Substitutions in a minibinder against an ASCH domain-containing protein

The starting design is a 75-residue helical minibinder that lies against an ASCH domain-containing protein. Its third helix covers a largely nonpolar patch, its second runs beside the target's C-terminal helix, and its first reaches a target loop.

Target sequence: MTLVTAQARQFAEGQVWKYRNRAEEPGSTLQINRIESEPKIGEVFHISVRDVRVKNARAPDGISTELPHSPVSRATLESSVTTLVGQSPVNPEYLEGYTTWRTAFEEGNAGVFTIPVSEIVDVIETTLNQ

Starting binder sequence: NKVKFSKKLKEQVKELFGEDALEKMVNVVRKLAKKKGKNLSDKEVEKVLEKYGDTLVAAFIYVYSRFLPDVYLKN

All structures and outcomes here are computed, not measured, with each substitution's effect inferred from a model of the interface. Each mutant is made from, and compared with, the best binder so far, called the reference.

Q: Binder Asp54, in helix 3, has no stable contact with the target. What does p.Asp54Leu do?

A: It is predicted to impair binding. Leu54 only grazes target Ala110 and Gly111. Binder Gln12 gains a hydrogen bond to target Asn109, but binder Tyr52 leaves target Ile115. The leucine probably buries too little surface to compensate.

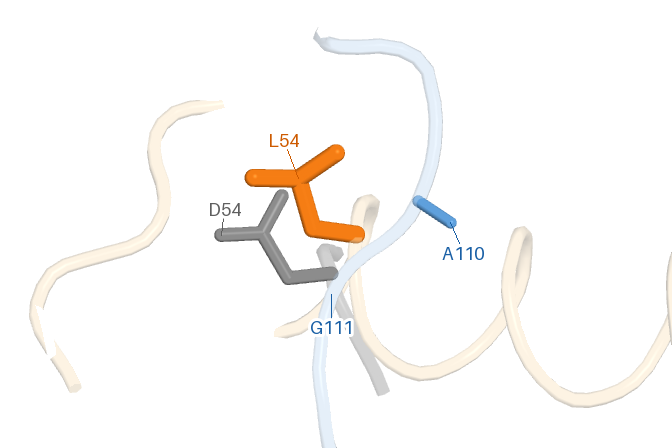
The p.Asp54Leu site, with the old side chain in gray, the new one in orange and target Ala110 and Gly111 in blue. Only one of the repeated predictions is pictured each time, with dashes for its possible hydrogen bonds; the text goes by what most predictions agree on, which may be fewer bonds.

Q: In helix 1, binder Leu16 rests against target Asn109. How does p.Leu16Asn fare?

A: Predicted binding is about the same, and the reference stays. Asn16 hydrogen-bonds to the backbone of Asn109, while binder Lys24 loses its backbone hydrogen bond to target Gln130. Gains and losses may cancel.

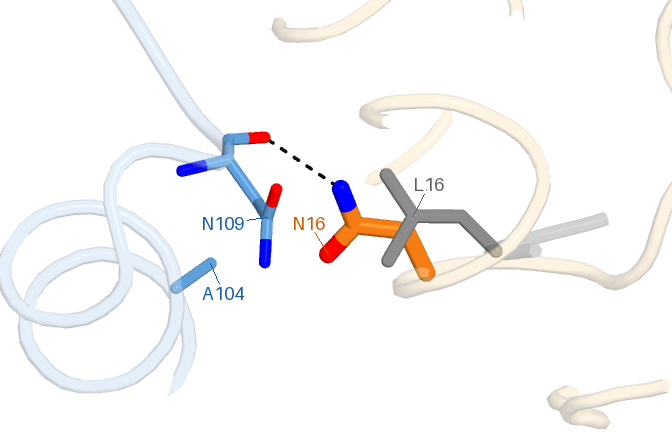
The p.Leu16Asn site with target Ala104 and Asn109.

Q: Binder Ala59, in helix 3, sits against target Phe113 and Val123. What follows from p.Ala59Phe?

A: The mutant is far less likely to bind, by the model. It cannot be placed reliably on the target, so its contacts are unknown. A phenyl ring probably overfills a space suited to a methyl group.

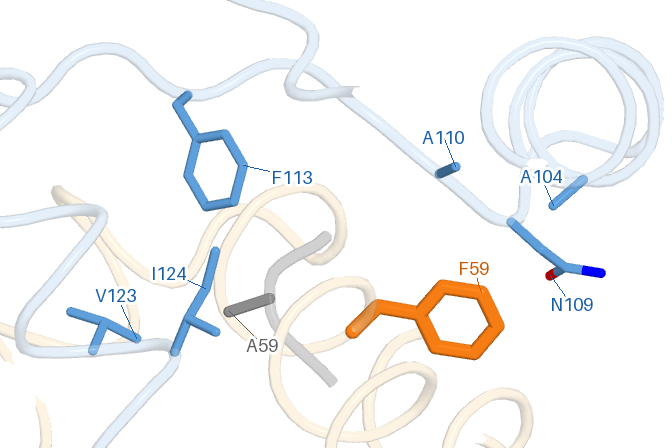
The p.Ala59Phe mutant laid onto the reference pose, with target Phe113, Val123 and Ile124.

Q: Binder Tyr52, in helix 3, leans on target Ile115. What is the effect of p.Tyr52Val?

A: It is expected to hurt. Val52 makes no lasting contact, apparently being too short to reach Ile115. New packing of binder Gln12 on target Asn109 and binder Tyr62 on target Pro68 does not make up the difference.

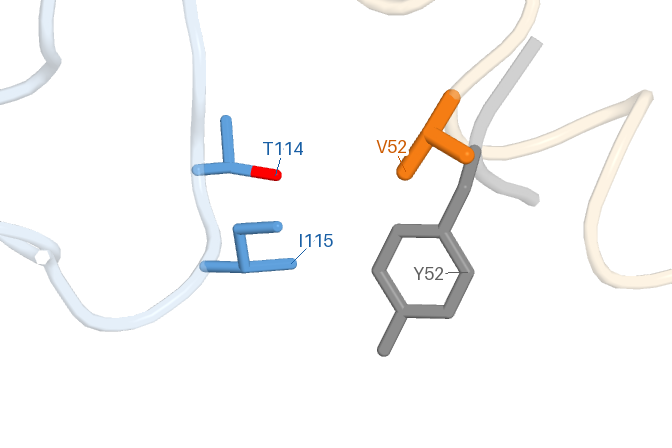
The p.Tyr52Val site with target Thr114 and Ile115.

Q: Binder Val63, in helix 3, nestles among target Ile124, Thr127 and Leu128. How does p.Val63Ile compare?

A: This mutant is expected to be a weaker binder. Ile63 keeps the same partners, and binder Gln12, Tyr62 and Ser65 gain contacts with target Asn109, Pro68 and Thr100, respectively. The contacts do not explain the decline, though the extra carbon may crowd a snug site.

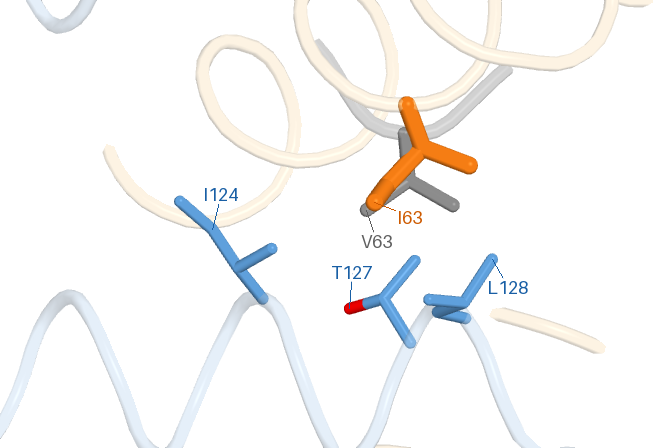
The p.Val63Ile site with target Ile124, Thr127 and Leu128.

Q: What happens when p.Ala59Met replaces the binder alanine facing target Phe113 and Val123 with a flexible side chain?

A: The substitution is predicted to impair binding severely. Met59 still touches both residues, while binder Ile61 loses target Ala110. Together with the phenylalanine result, this suggests that position 59 has little room even for a chain that can bend.

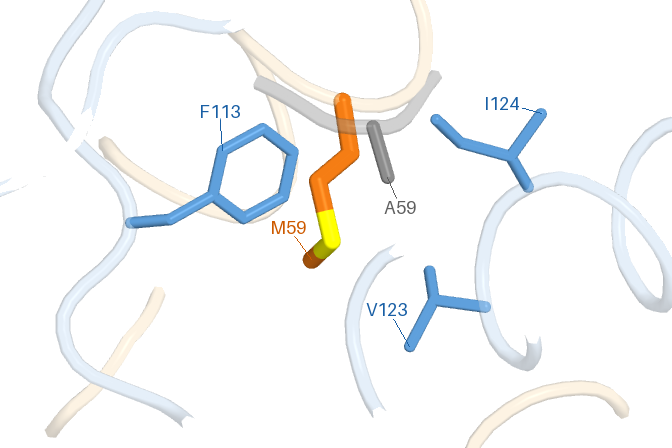
The p.Ala59Met site with target Phe113, Val123 and Ile124.

Q: Binder Gln12, in helix 1, brushes target Gly108 and Asn109, and binder Ala58, in helix 3, meets target Phe113. What do p.Gln12Phe and p.Ala58Trp do together?

A: The pair is expected to hurt. Phe12 only skims Asn109, Trp58 reaches target Pro71 and Trp101 as well as Phe113, and binder Ile61 loses target Ala110. The bulky indole may disturb how the helix sits, but neither substitution can be blamed separately.

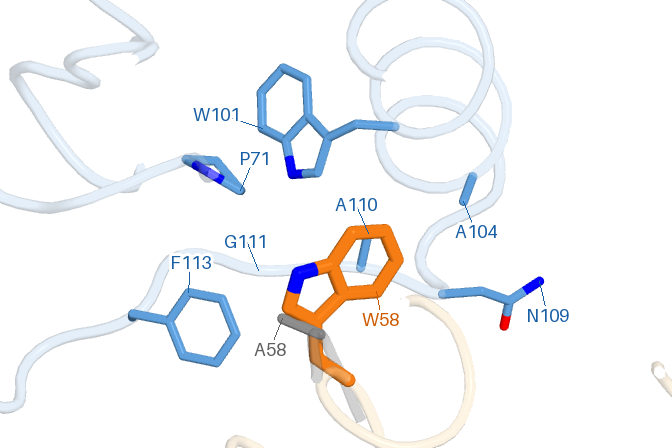
The p.Ala58Trp site with target Pro71, Trp101 and Phe113.

Q: Binder Ile61, in helix 3, touches target Ala110, while binder Asp70, in the following loop, has no regular partner. What comes of p.Ile61Gln with p.Asp70Glu?

A: By the model, the mutant is far more likely to bind, and it becomes the reference. Gln61 lightly touches target Ala104 and Asn109, and the longer Glu70 forms a salt bridge with target Arg58. Either the charge pair or a polar amide near the target loop could be responsible; this mutant alone cannot separate them.

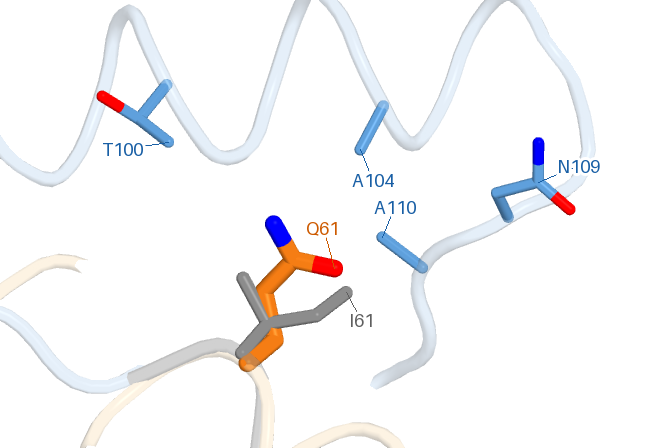
The p.Ile61Gln site with target Thr100, Ala104, Asn109 and Ala110.

Q: Binder Glu70 now pairs with target Arg58. What does the reversal p.Glu70Asp do?

A: Expected binding hardly changes, and the reference keeps Glu70. The salt bridge disappears, as does the contact of binder Ala59 with target Phe113. Since this mutant differs from the start only by Gln61, that residue appears to carry most of the earlier gain, although its light contacts do not show why.

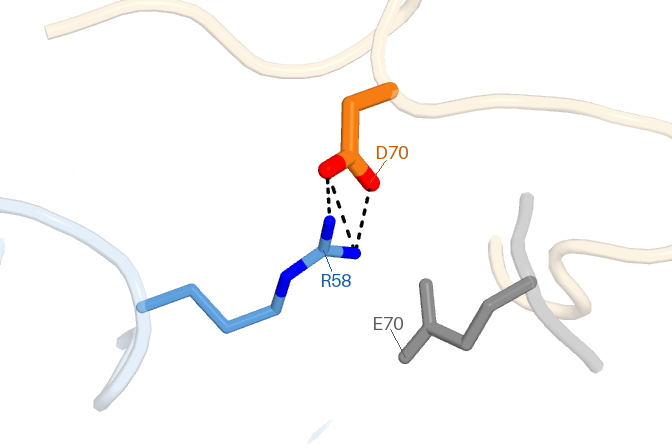
The p.Glu70Asp site with target Arg58, the old binder laid onto the new pose.

Q: Binder Val28, in helix 2, lies against target Thr126, Thr127 and Gln130. How does p.Val28His fare?

A: A much weaker binder is expected. The model finds no dependable arrangement for the complex. The larger, more polar imidazole probably fits poorly where compact valine meets the target helix.

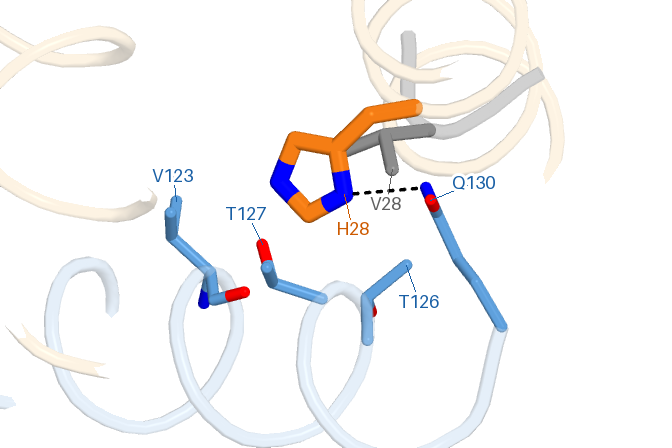
The p.Val28His site with target Val123, Thr126, Thr127 and Gln130.

Q: Binder Phe60, in helix 3, contacts target Thr127. What follows from p.Phe60Leu?

A: The mutant is less likely to bind, by the model. Leu60 still touches Thr127, so the contacts offer no clear explanation. The ring may cover that surface better or support the binder's own fold.

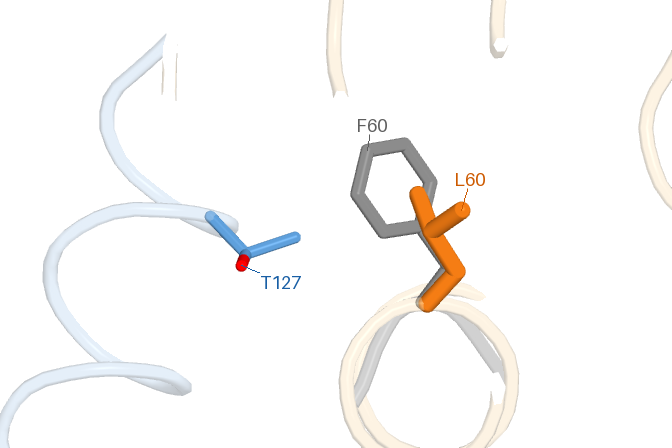
The p.Phe60Leu site with target Thr127.

Q: In helix 2, binder Asn27 grazes target Gln130, and binder Val28 meets target Thr126, Thr127 and Gln130. What about p.Asn27Tyr with p.Val28Ser?

A: Together they are predicted to impair binding greatly. Tyr27 rests on Gln130, and Ser28 hydrogen-bonds to it but leaves both threonines. Elsewhere, binder Lys36, Thr55 and Ala58 gain contacts with target Glu119, Thr114 and Gly111, respectively. Losing valine's nonpolar fit is a plausible cause, consistent with the histidine mutant, but Tyr27 may contribute.

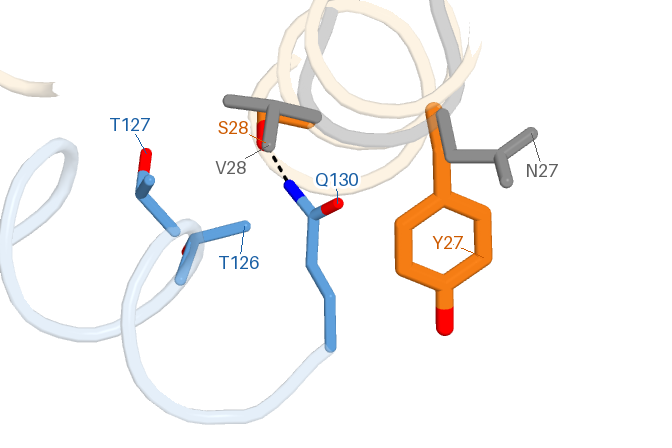
The p.Val28Ser and p.Asn27Tyr sites with target Thr126, Thr127 and Gln130.

Q: Binder Tyr62, in helix 3, lies across target Leu67, His69 and Ile124. What does p.Tyr62Gly do?

A: It is expected to hurt badly. Gly62 holds no contact and the binder shifts, its Val63 losing target Ile124 and its Ala58 meeting target Gly111. Removing the side chain probably leaves a gap, and glycine may also loosen the helix.

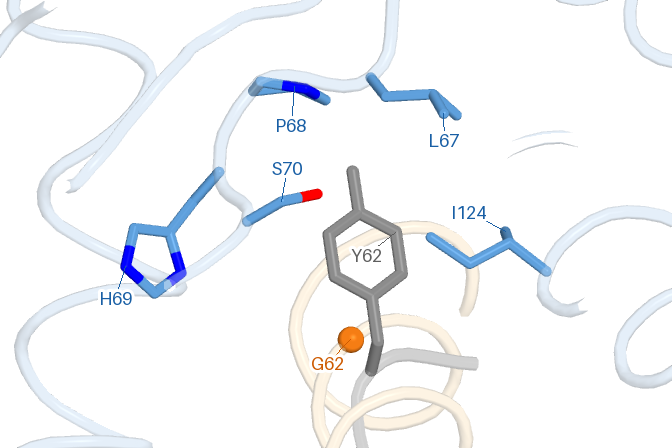
The p.Tyr62Gly site with target Leu67, His69 and Ile124.

Q: In helix 3, binder Tyr52 touches target Ile115, and binder Thr55 touches target Phe113 and Ile115. How does p.Tyr52Phe with p.Thr55Ser compare?

A: The mutant is about as likely to bind, by the model, and neither substitution is kept. Both positions retain their partners, and Ser55 adds hydrogen bonds to the backbone and side chain of target Thr114. Binder Gln12 bonds to the backbone of target Asn109, and binder Val57 and Ala58 reach target Gly111. The tyrosine hydroxyl seems dispensable, though opposing effects could be hidden in the pair.

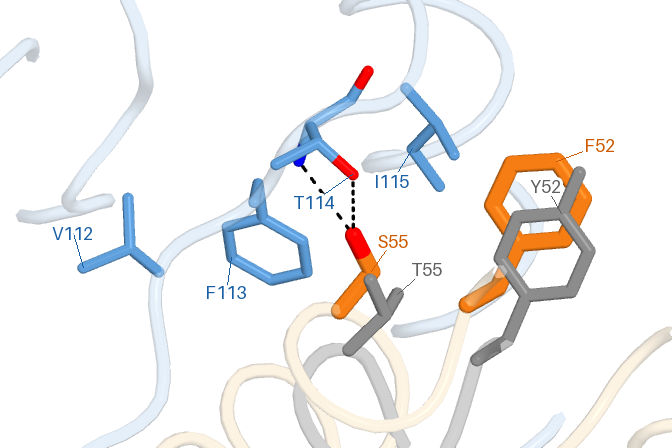
The p.Thr55Ser and p.Tyr52Phe sites with target Phe113, Thr114 and Ile115.

Q: What happens when p.Thr55Asp puts a charge where binder Thr55 meets target Phe113 and Ile115?

A: It is predicted to improve binding and is carried into the reference. Asp55 keeps that packing and hydrogen-bonds to the backbone and side chain of target Thr114, while binder Val28 loses target Gln130. Serine makes similar bonds without a net gain in its paired mutant, so the advantage may lie in the carboxylate being a stronger acceptor.

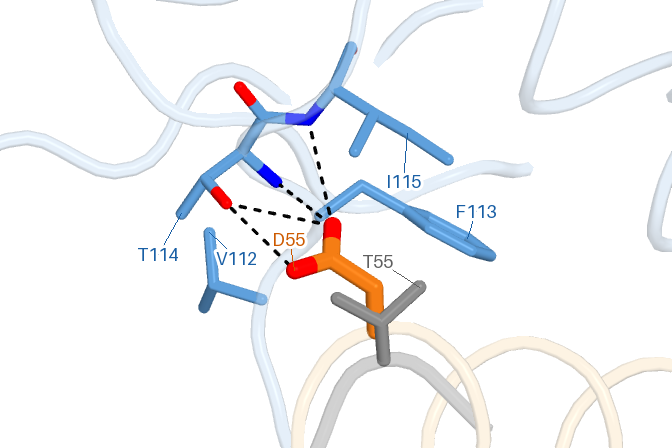
The p.Thr55Asp site with target Phe113, Thr114 and Ile115.

Q: Binder Tyr62 still contacts target Leu67, His69 and Ile124. What is the effect of p.Tyr62Ile?

A: The mutant is expected to be a stronger binder and becomes the reference. Ile62 keeps Ile124 and trades its other partners for target Ser70 and Phe113. Binder Glu15, Val57 and Ala58 gain target Asn109, Gly111 and Val112, respectively, while binder Val28 loses target Thr126. Unlike glycine, isoleucine supplies nonpolar bulk, and its compact shape may let the helix settle closer than tyrosine does.

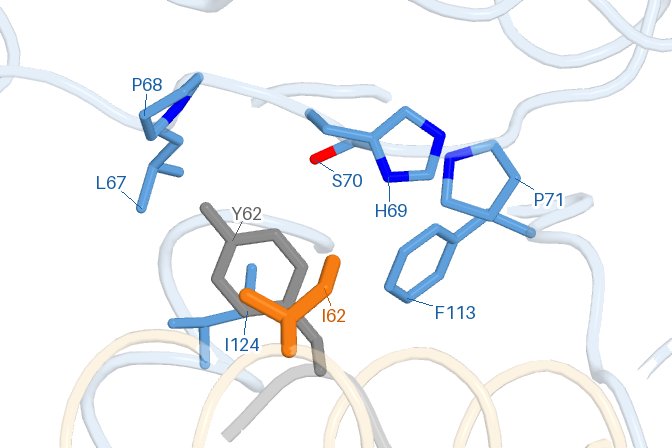
The p.Tyr62Ile site with target Leu67, His69, Ser70, Phe113 and Ile124.

Q: Binder Lys31, in helix 2, leans on target Thr126. How does p.Lys31Gln fare?

A: It is predicted to make little difference, and Lys31 stays. Gln31 touches the same threonine, which suggests that this contact does not depend on a positive charge.

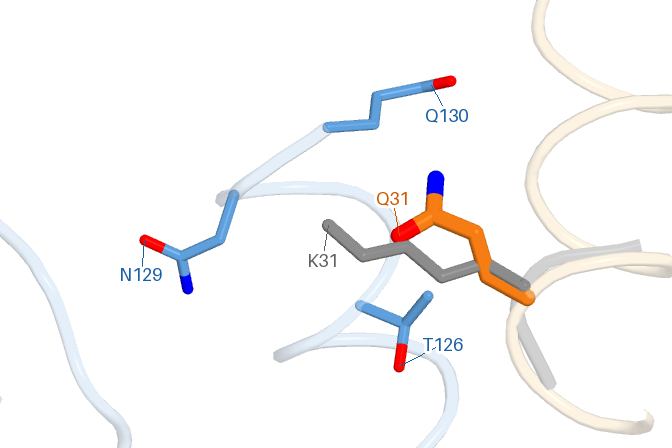
The p.Lys31Gln site with target Thr126, Asn129 and Gln130.

Q: Binder Arg66, near the end of helix 3, rests on target Pro68. What follows from p.Arg66Val?

A: The model makes this mutant far less likely to bind. Val66 has no persistent partner, binder Glu15 loses target Asn109, and binder Gln61 loses target Thr100. Arginine's long reach probably helps seat this end of the helix.

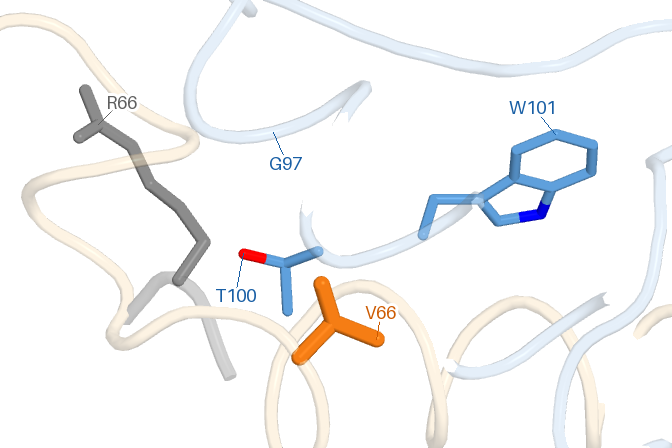
The p.Arg66Val site with target Gly97, Thr100 and Trp101, the old binder laid onto the new pose.

Q: Binder Lys24, in helix 2, lies against target Gln130. What does p.Lys24Ala do?

A: It is expected neither to help nor to hurt appreciably, so the reference stands. Ala24 only brushes Gln130, suggesting that this peripheral contact contributes little.

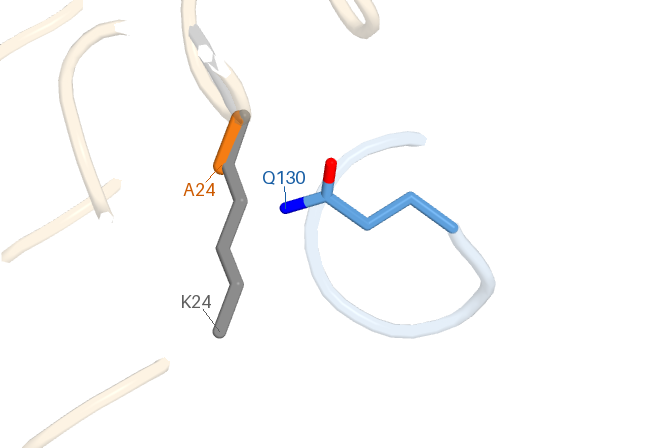
The p.Lys24Ala site with target Gln130.

The best design overall carries p.Thr55Asp, p.Ile61Gln, p.Tyr62Ile and p.Asp70Glu. By the model, it is far more likely to bind than the start, and its interface is predicted with confidence.

Final binder sequence: NKVKFSKKLKEQVKELFGEDALEKMVNVVRKLAKKKGKNLSDKEVEKVLEKYGDDLVAAFQIVYSRFLPEVYLKN

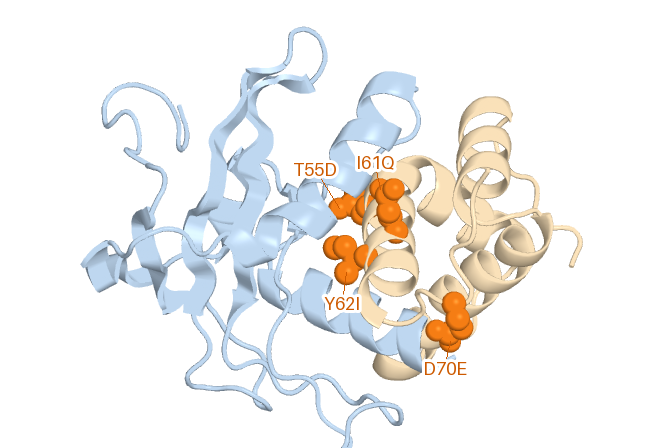
The whole final complex, with the target pale blue, the binder pale orange and side chains that differ from the start as orange spheres.

Against this target, the predictions favor a binder whose third helix fits closely over target Phe113, Ile115, Val123, Ile124, Thr127 and Leu128. On the binder, that means a very small residue at 59 and perhaps 58, valine at 63, compact nonpolar isoleucine at 62, and aromatic rings at 52 and 60. Binder Val28 supports this core from helix 2 by meeting target Thr127.

Around the core, the predictions favor polar binder residues: Asp55 to bond with target Thr114 and the backbone of target Ile115, Gln61 beside target Thr100, and a long Arg66 reaching target Pro68. Binder positions 16, 24, 31 and 70 tolerate the substitutions tried, and an added salt bridge or hydrogen bond does not by itself imply better predicted binding. The changes to avoid in the binder are extra bulk at 59 or 63, leucine at 54, polar replacements at 28, smaller aliphatic side chains at 52, 60 or 66, and glycine at 62.